# Mutating a minibinder against a peroxiredoxin

The target is a thioredoxin-dependent peroxiredoxin from Betaproteobacteria.

Target sequence: MFQIGETVVNVKGPSTAGDFDLQAQRGRWVVLYFYPKDNTSACTIEARDFTAAVPQFEALNAKVIGVSRDSVKTHEGFCARQELGIELVSDKSEELCTAFDVIKPKVMYGKPCRGIVRSTFLIDPQGKLAFEWRGVKVPGHVEAVLEKIRELS

Starting binder, the first parent: DLLKKYLEELVELLGAENAKFNIEDDDSIQITFNYNGSLVDITAYLDKEKNILTFTIDLEKGDDDDYFEISVKNPDSPEEVEEALEFLRKAIAQ

All structures and outcomes here are computed predictions, with no binding measured.

## Asp65Met

Binder Asp65, on strand 5, lies against target Ala42 and forms a salt bridge with target Arg118. Methionine here is expected to reduce affinity. It keeps the Ala42 contact and reaches target Val138, while binder Ile23 meets target Arg81. These additions apparently cannot repay the lost charge pair.

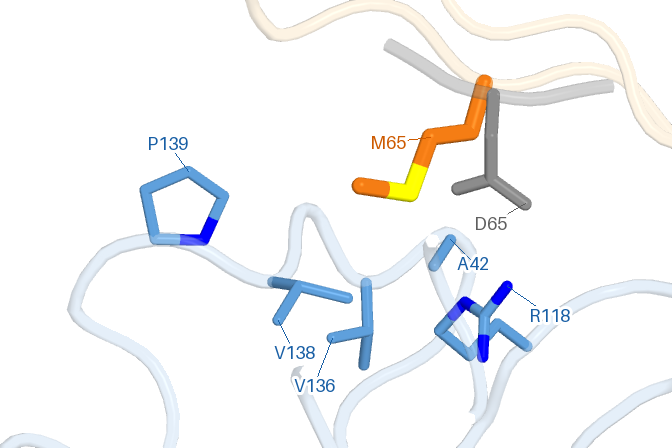
Asp65Met, with the old side chain gray, the new one orange, and target residues including Ala42, Arg118 and Val138 blue. Only one of the repeated predictions is pictured each time, with dashes for its possible hydrogen bonds; the text counts only contacts that most of the models share.

## Asp41Arg

On strand 3, binder Asp41 touches target Thr40 and hydrogen-bonds to the backbone and side chain of target Ser41. The arginine variant is expected to reduce affinity sharply. It cannot be placed reliably on the target, so its contacts are unknown. A long cation probably fits poorly where a short carboxylate accepts hydrogen bonds.

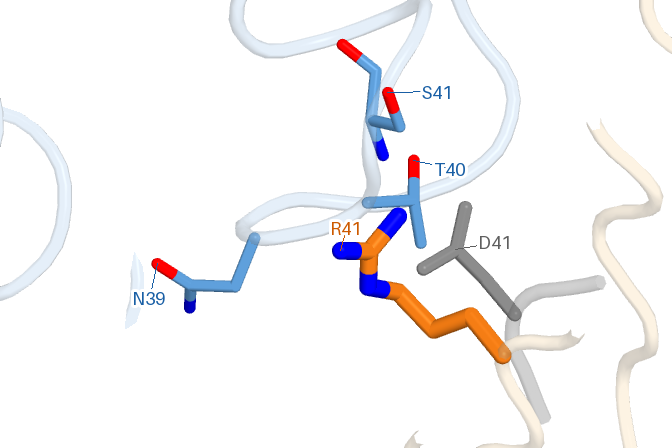
Asp41Arg beside target Asn39, Thr40 and Ser41.

## Glu69Asp

Binder Glu69, on strand 5 near target Glu94, forms salt bridges with target Arg69 and Arg114, resting against the latter and pairing with its backbone. Shortening it to aspartate is expected to reduce affinity. The salt bridges and backbone bond survive, the like-charge approach to Glu94 disappears, and binder Tyr67 gains contact with target Lys37. Packing against Arg114 is lost, however, which suggests that glutamate's extra methylene matters.

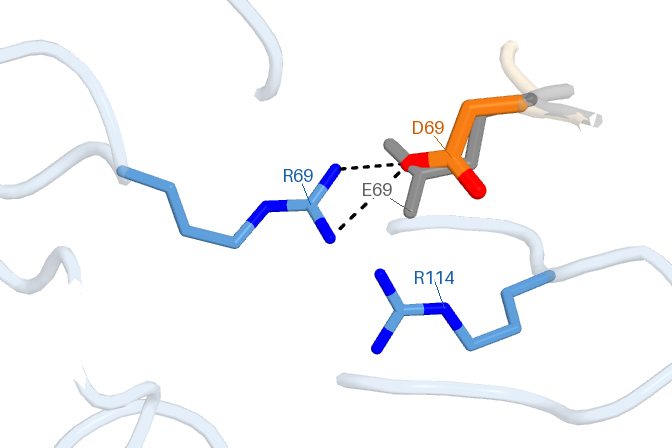
Glu69Asp with target Arg69 and Arg114.

## Ile70Arg

Binder Ile70, also on strand 5, leans on target Lys111. With arginine, predicted affinity is about the same, and the parent stays. The new side chain only grazes Lys111, so close packing there seems dispensable.

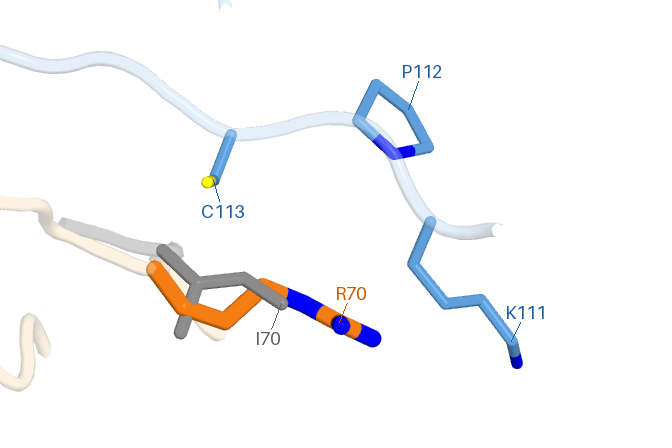
Ile70Arg near target Lys111, Pro112 and Cys113.

## Asp41Leu

Leucine replaces binder Asp41, the residue that touches target Thr40 and hydrogen-bonds to target Ser41. Reduced affinity is expected. Leucine retains only the Thr40 contact, and binder Gln30 stops packing against target Asn39, although binder Glu60 now bonds to Ser41 and binder Tyr67 meets target Lys37. Together with the arginine variant, this points to a need for a compact hydrogen-bond acceptor.

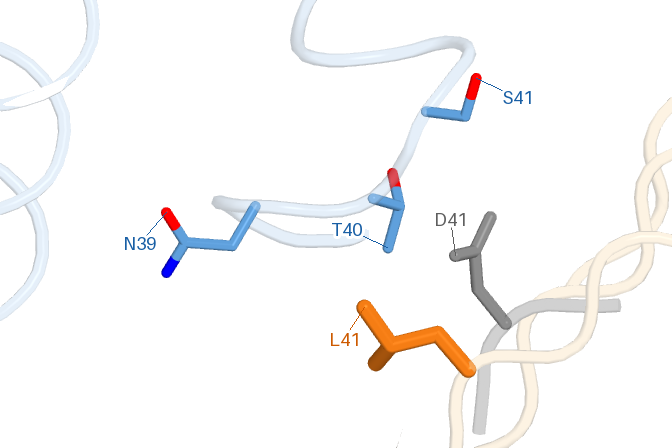
Asp41Leu beside target Asn39, Thr40 and Ser41.

## Ile70Lys

This variant puts lysine in place of binder Ile70, which contacts target Lys111. The mutation is expected to reduce affinity. Lysine trades that contact for a hydrogen bond to the backbone of target Pro112. Since arginine is tolerated, positive charge alone is an unlikely cause, and the contacts leave the difference unexplained.

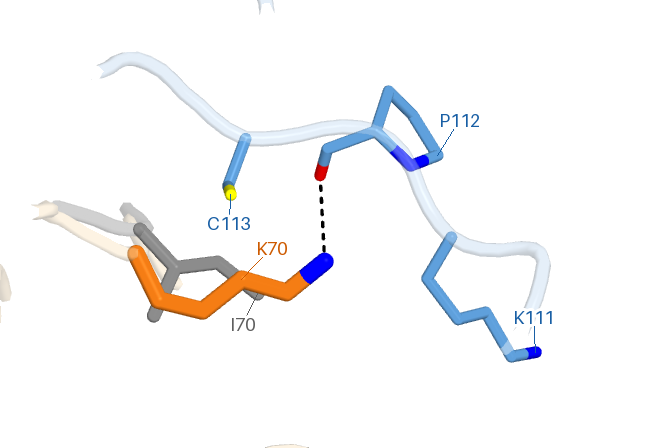
Ile70Lys near target Lys111, Pro112 and Cys113.

## Asp58Gln

On strand 4, binder Asp58 touches and hydrogen-bonds to target Thr40 and pairs with target Arg118. Glutamine is expected to enhance affinity, and this variant becomes the parent. Gln58 stays against Thr40 but loses both polar interactions, while binder Glu60 gains a hydrogen bond to target Ser41. A neutral amide may be cheaper to bury, particularly with binder Asp65 already balancing Arg118.

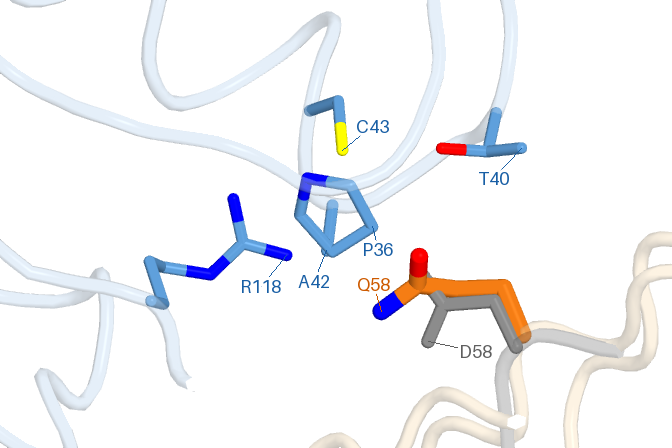
Asp58Gln among target Thr40, Ala42, Cys43 and Arg118.

## Thr56Val

Binder Thr56, on strand 4, makes only glancing contact with target Lys37. Swapping in valine is expected to reduce affinity. Valine sits closer against Lys37 and binder Asp41 against target Ser41, but binder Asp63 leaves target Pro139. That loss, or the removal of a hydroxyl near a charged residue, may be responsible.

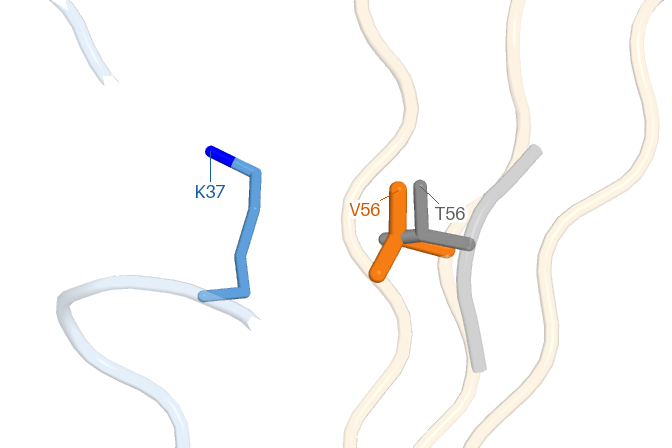
Thr56Val next to target Lys37.

## Lys90Ile

Binder Lys90, on helix 2, lies against target Tyr109. Isoleucine leaves expected affinity essentially unchanged and is not kept. It touches the same tyrosine, suggesting that this contact depends more on hydrocarbon than on charge.

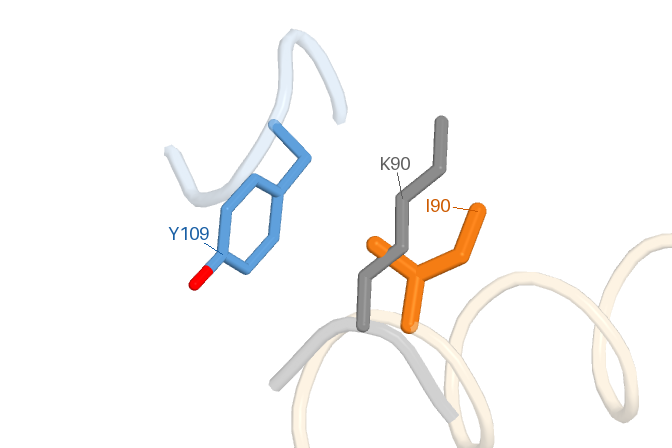
Lys90Ile next to target Tyr109.

## Phe87Val

From helix 2, binder Phe87 contacts target Met108, Tyr109 and Lys111. The change to valine is expected to enhance affinity and joins Asp58Gln in the parent. Valine keeps Met108 and Lys111 but no longer reaches Tyr109. The smaller group may let the helix settle more comfortably, though the contacts alone do not explain the gain.

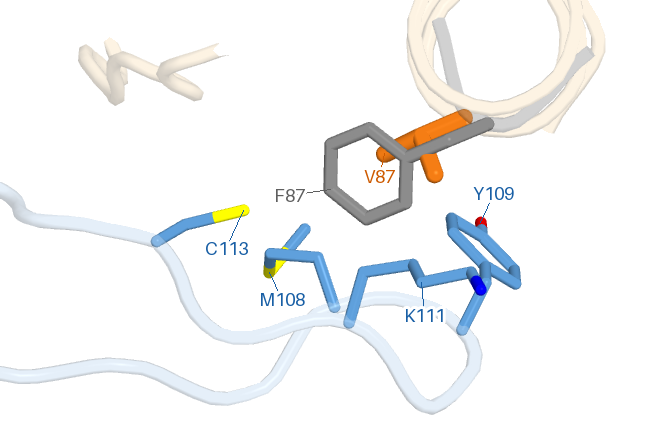
Phe87Val facing target Met108, Tyr109, Lys111 and Cys113.

## Tyr45Glu/Thr56Ser

Binder Tyr45, on strand 3, brushes target Lys92, and binder Thr56 brushes target Lys37. Together, the mutations are expected to enhance affinity, so both are carried forward. Glu45 forms a salt bridge with Lys37, which Ser56 still scarcely reaches. Binder Gln30 shifts its hydrogen bond from the backbone of target Asn39 to that of Asp38, and binder Asp41 takes over from binder Glu60 in bonding to the target Ser41 side chain. The new charge pair is a plausible cause, but neither mutation is tested alone.

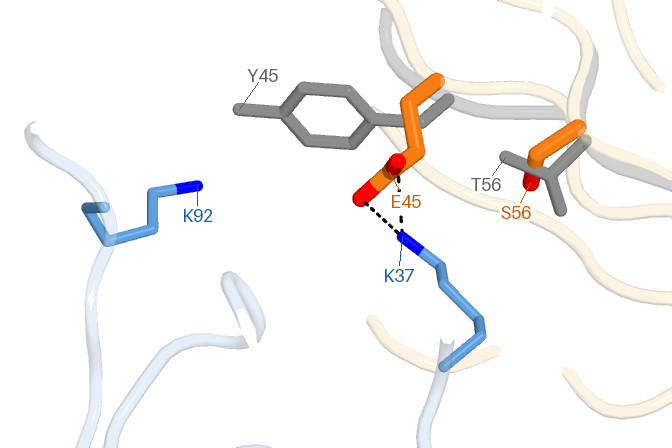
Tyr45Glu/Thr56Ser with target Lys37 and Lys92.

## Ile70Leu

In the current parent, binder Ile70 touches target Lys111 and Cys113. No appreciable change in affinity is expected from leucine, so isoleucine stays. Leucine holds only Cys113, again suggesting that packing against Lys111 is optional here.

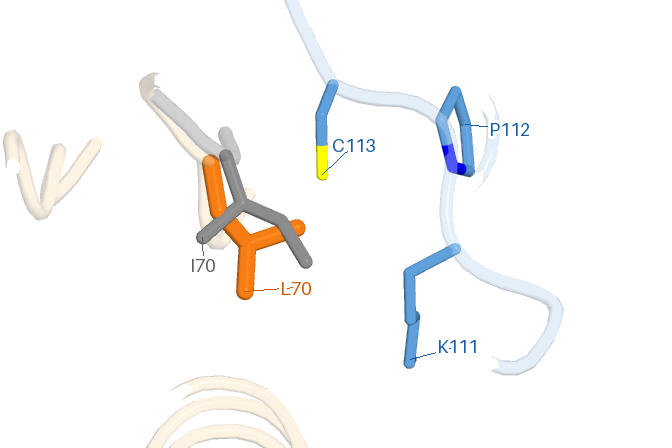
Ile70Leu near target Lys111, Pro112 and Cys113.

## Glu60Leu

Binder Glu60, on strand 4, covers target Ser41 and Ala42 at the start of a helix and hydrogen-bonds to the Ala42 backbone. Enhanced affinity is expected with leucine, which enters the parent. Leu60 covers the same residues without the bond, while binder Gln58 gains contact with Ala42 and a hydrogen bond to the Ser41 backbone. Leucine probably shields this spot without the cost of stripping water from a charge, leaving the polar work to its neighbour.

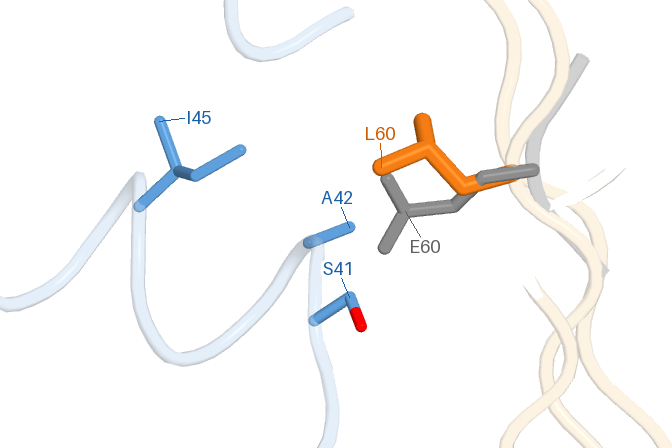
Glu60Leu beside target Ser41, Ala42 and Ile45.

## Asp63Ala

Asp63 sits in a binder loop against target Pro139. Trimming it to alanine is expected to leave affinity much as it is, and the parent stands. Alanine still meets the proline, so the carboxylate appears unnecessary.

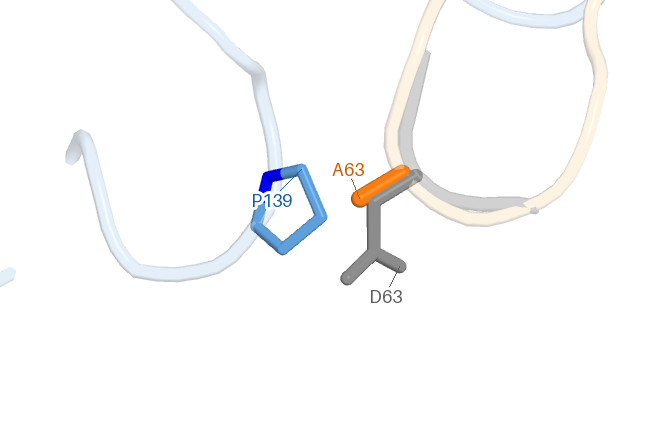
Asp63Ala next to target Pro139.

## Leu39Ile

Binder Leu39, on strand 3, rests on target Ser41. The isoleucine variant roughly matches the parent in predicted affinity and is set aside. Its contact with Ser41 is faint, implying that this packing contributes little.

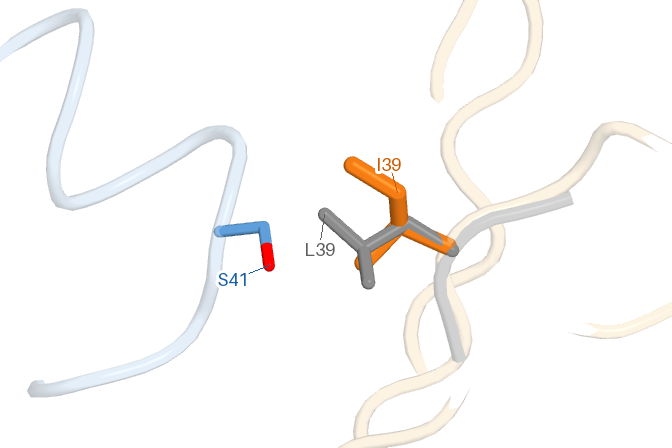
Leu39Ile next to target Ser41.

## Asp63Tyr

Tyrosine replaces binder Asp63, the loop residue touching target Pro139. Expected affinity holds about level, and aspartate is retained. The ring contacts Pro139, and binder Gln94 gains a hydrogen bond to target Tyr109 without evident benefit. The loop position seems indifferent to size.

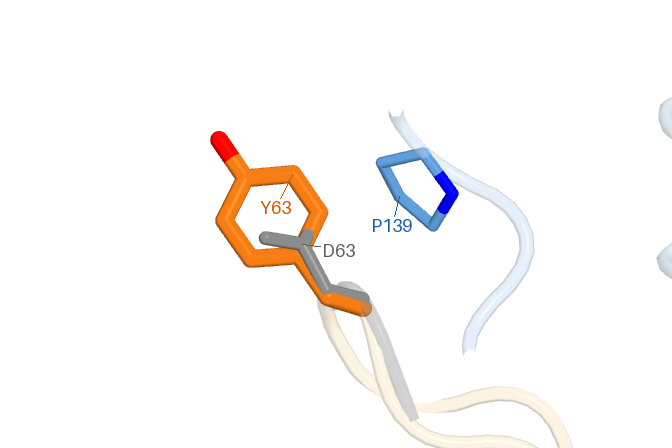
Asp63Tyr next to target Pro139.

## Ala91Leu

Binder Ala91, on helix 2, only just reaches target Tyr109. Leucine is expected to make little difference to affinity and is not adopted. It nestles against target Met108 and Tyr109, and binder Gln94 bonds to that tyrosine. Losses on strand 5 may cancel these gains: binder Asp66 gives up its salt bridge with target Lys106, and binder Phe68 and Ile70 part from target Cys113 and Lys111, respectively.

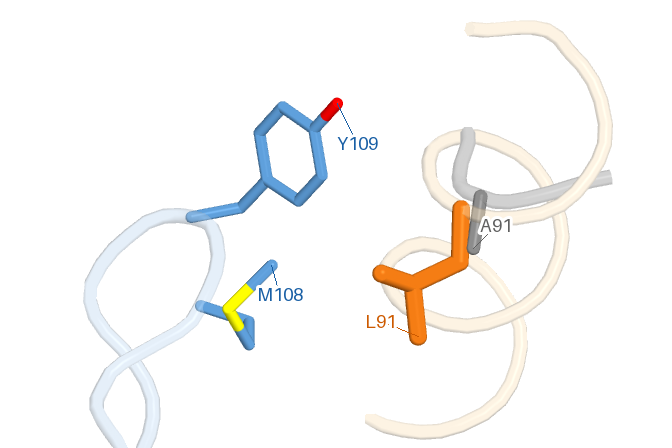
Ala91Leu facing target Met108 and Tyr109.

## Glu24Ala

Binder Glu24, on strand 1, has no persistent target contact. Predicted affinity with alanine is about that of the parent, which is retained. Alanine finds no steady partner either, as might be anticipated outside the interface.

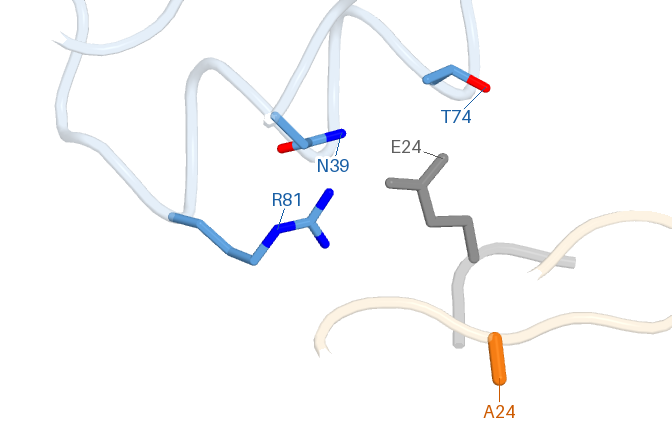
Glu24Ala with target Asn39, Thr74 and Arg81.

## Tyr45Glu/Thr56Ser/Asp58Gln/Glu60Leu/Phe87Val

The best design combines these mutations, which together are expected to enhance affinity greatly over the starting binder.

Final sequence: DLLKKYLEELVELLGAENAKFNIEDDDSIQITFNYNGSLVDITAELDKEKNILTFSIQLLKGDDDDYFEISVKNPDSPEEVEEALEVLRKAIAQ

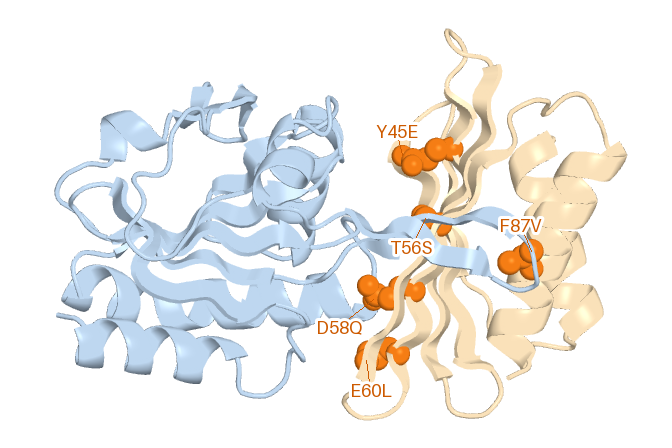
The final complex, with the target pale blue, the binder pale orange and the side chains that differ from the start as orange spheres.

Around target Thr40, Ser41 and Ala42, the predictions favor hydrogen bonding with nonpolar cover: a short carboxylate at binder position 41, a neutral amide at 58 and leucine at 60. In the final complex, binder Gln58 bonds to target Thr40 and to the backbones of Ser41 and Ala42.

They also favor acids facing the target's basic residues, with binder Asp65 at target Arg118 and the full reach of binder Glu69 at target Arg69 and Arg114. Binder Glu45 and Ser56, near target Lys37, are supported as a pair. Against target Met108 and Lys111, valine is preferred to phenylalanine at binder position 87. Binder Asp64 and Asp66 add salt bridges, and binder Tyr67 and Phe68 add aromatic packing, though no variant tests them.

The predictions argue against arginine or leucine at binder position 41, valine at 56, methionine at 65, aspartate at 69 and lysine at 70. The mutations tried at binder positions 24, 39, 63, 90 and 91 offer no clear predicted gain, even where they add contact.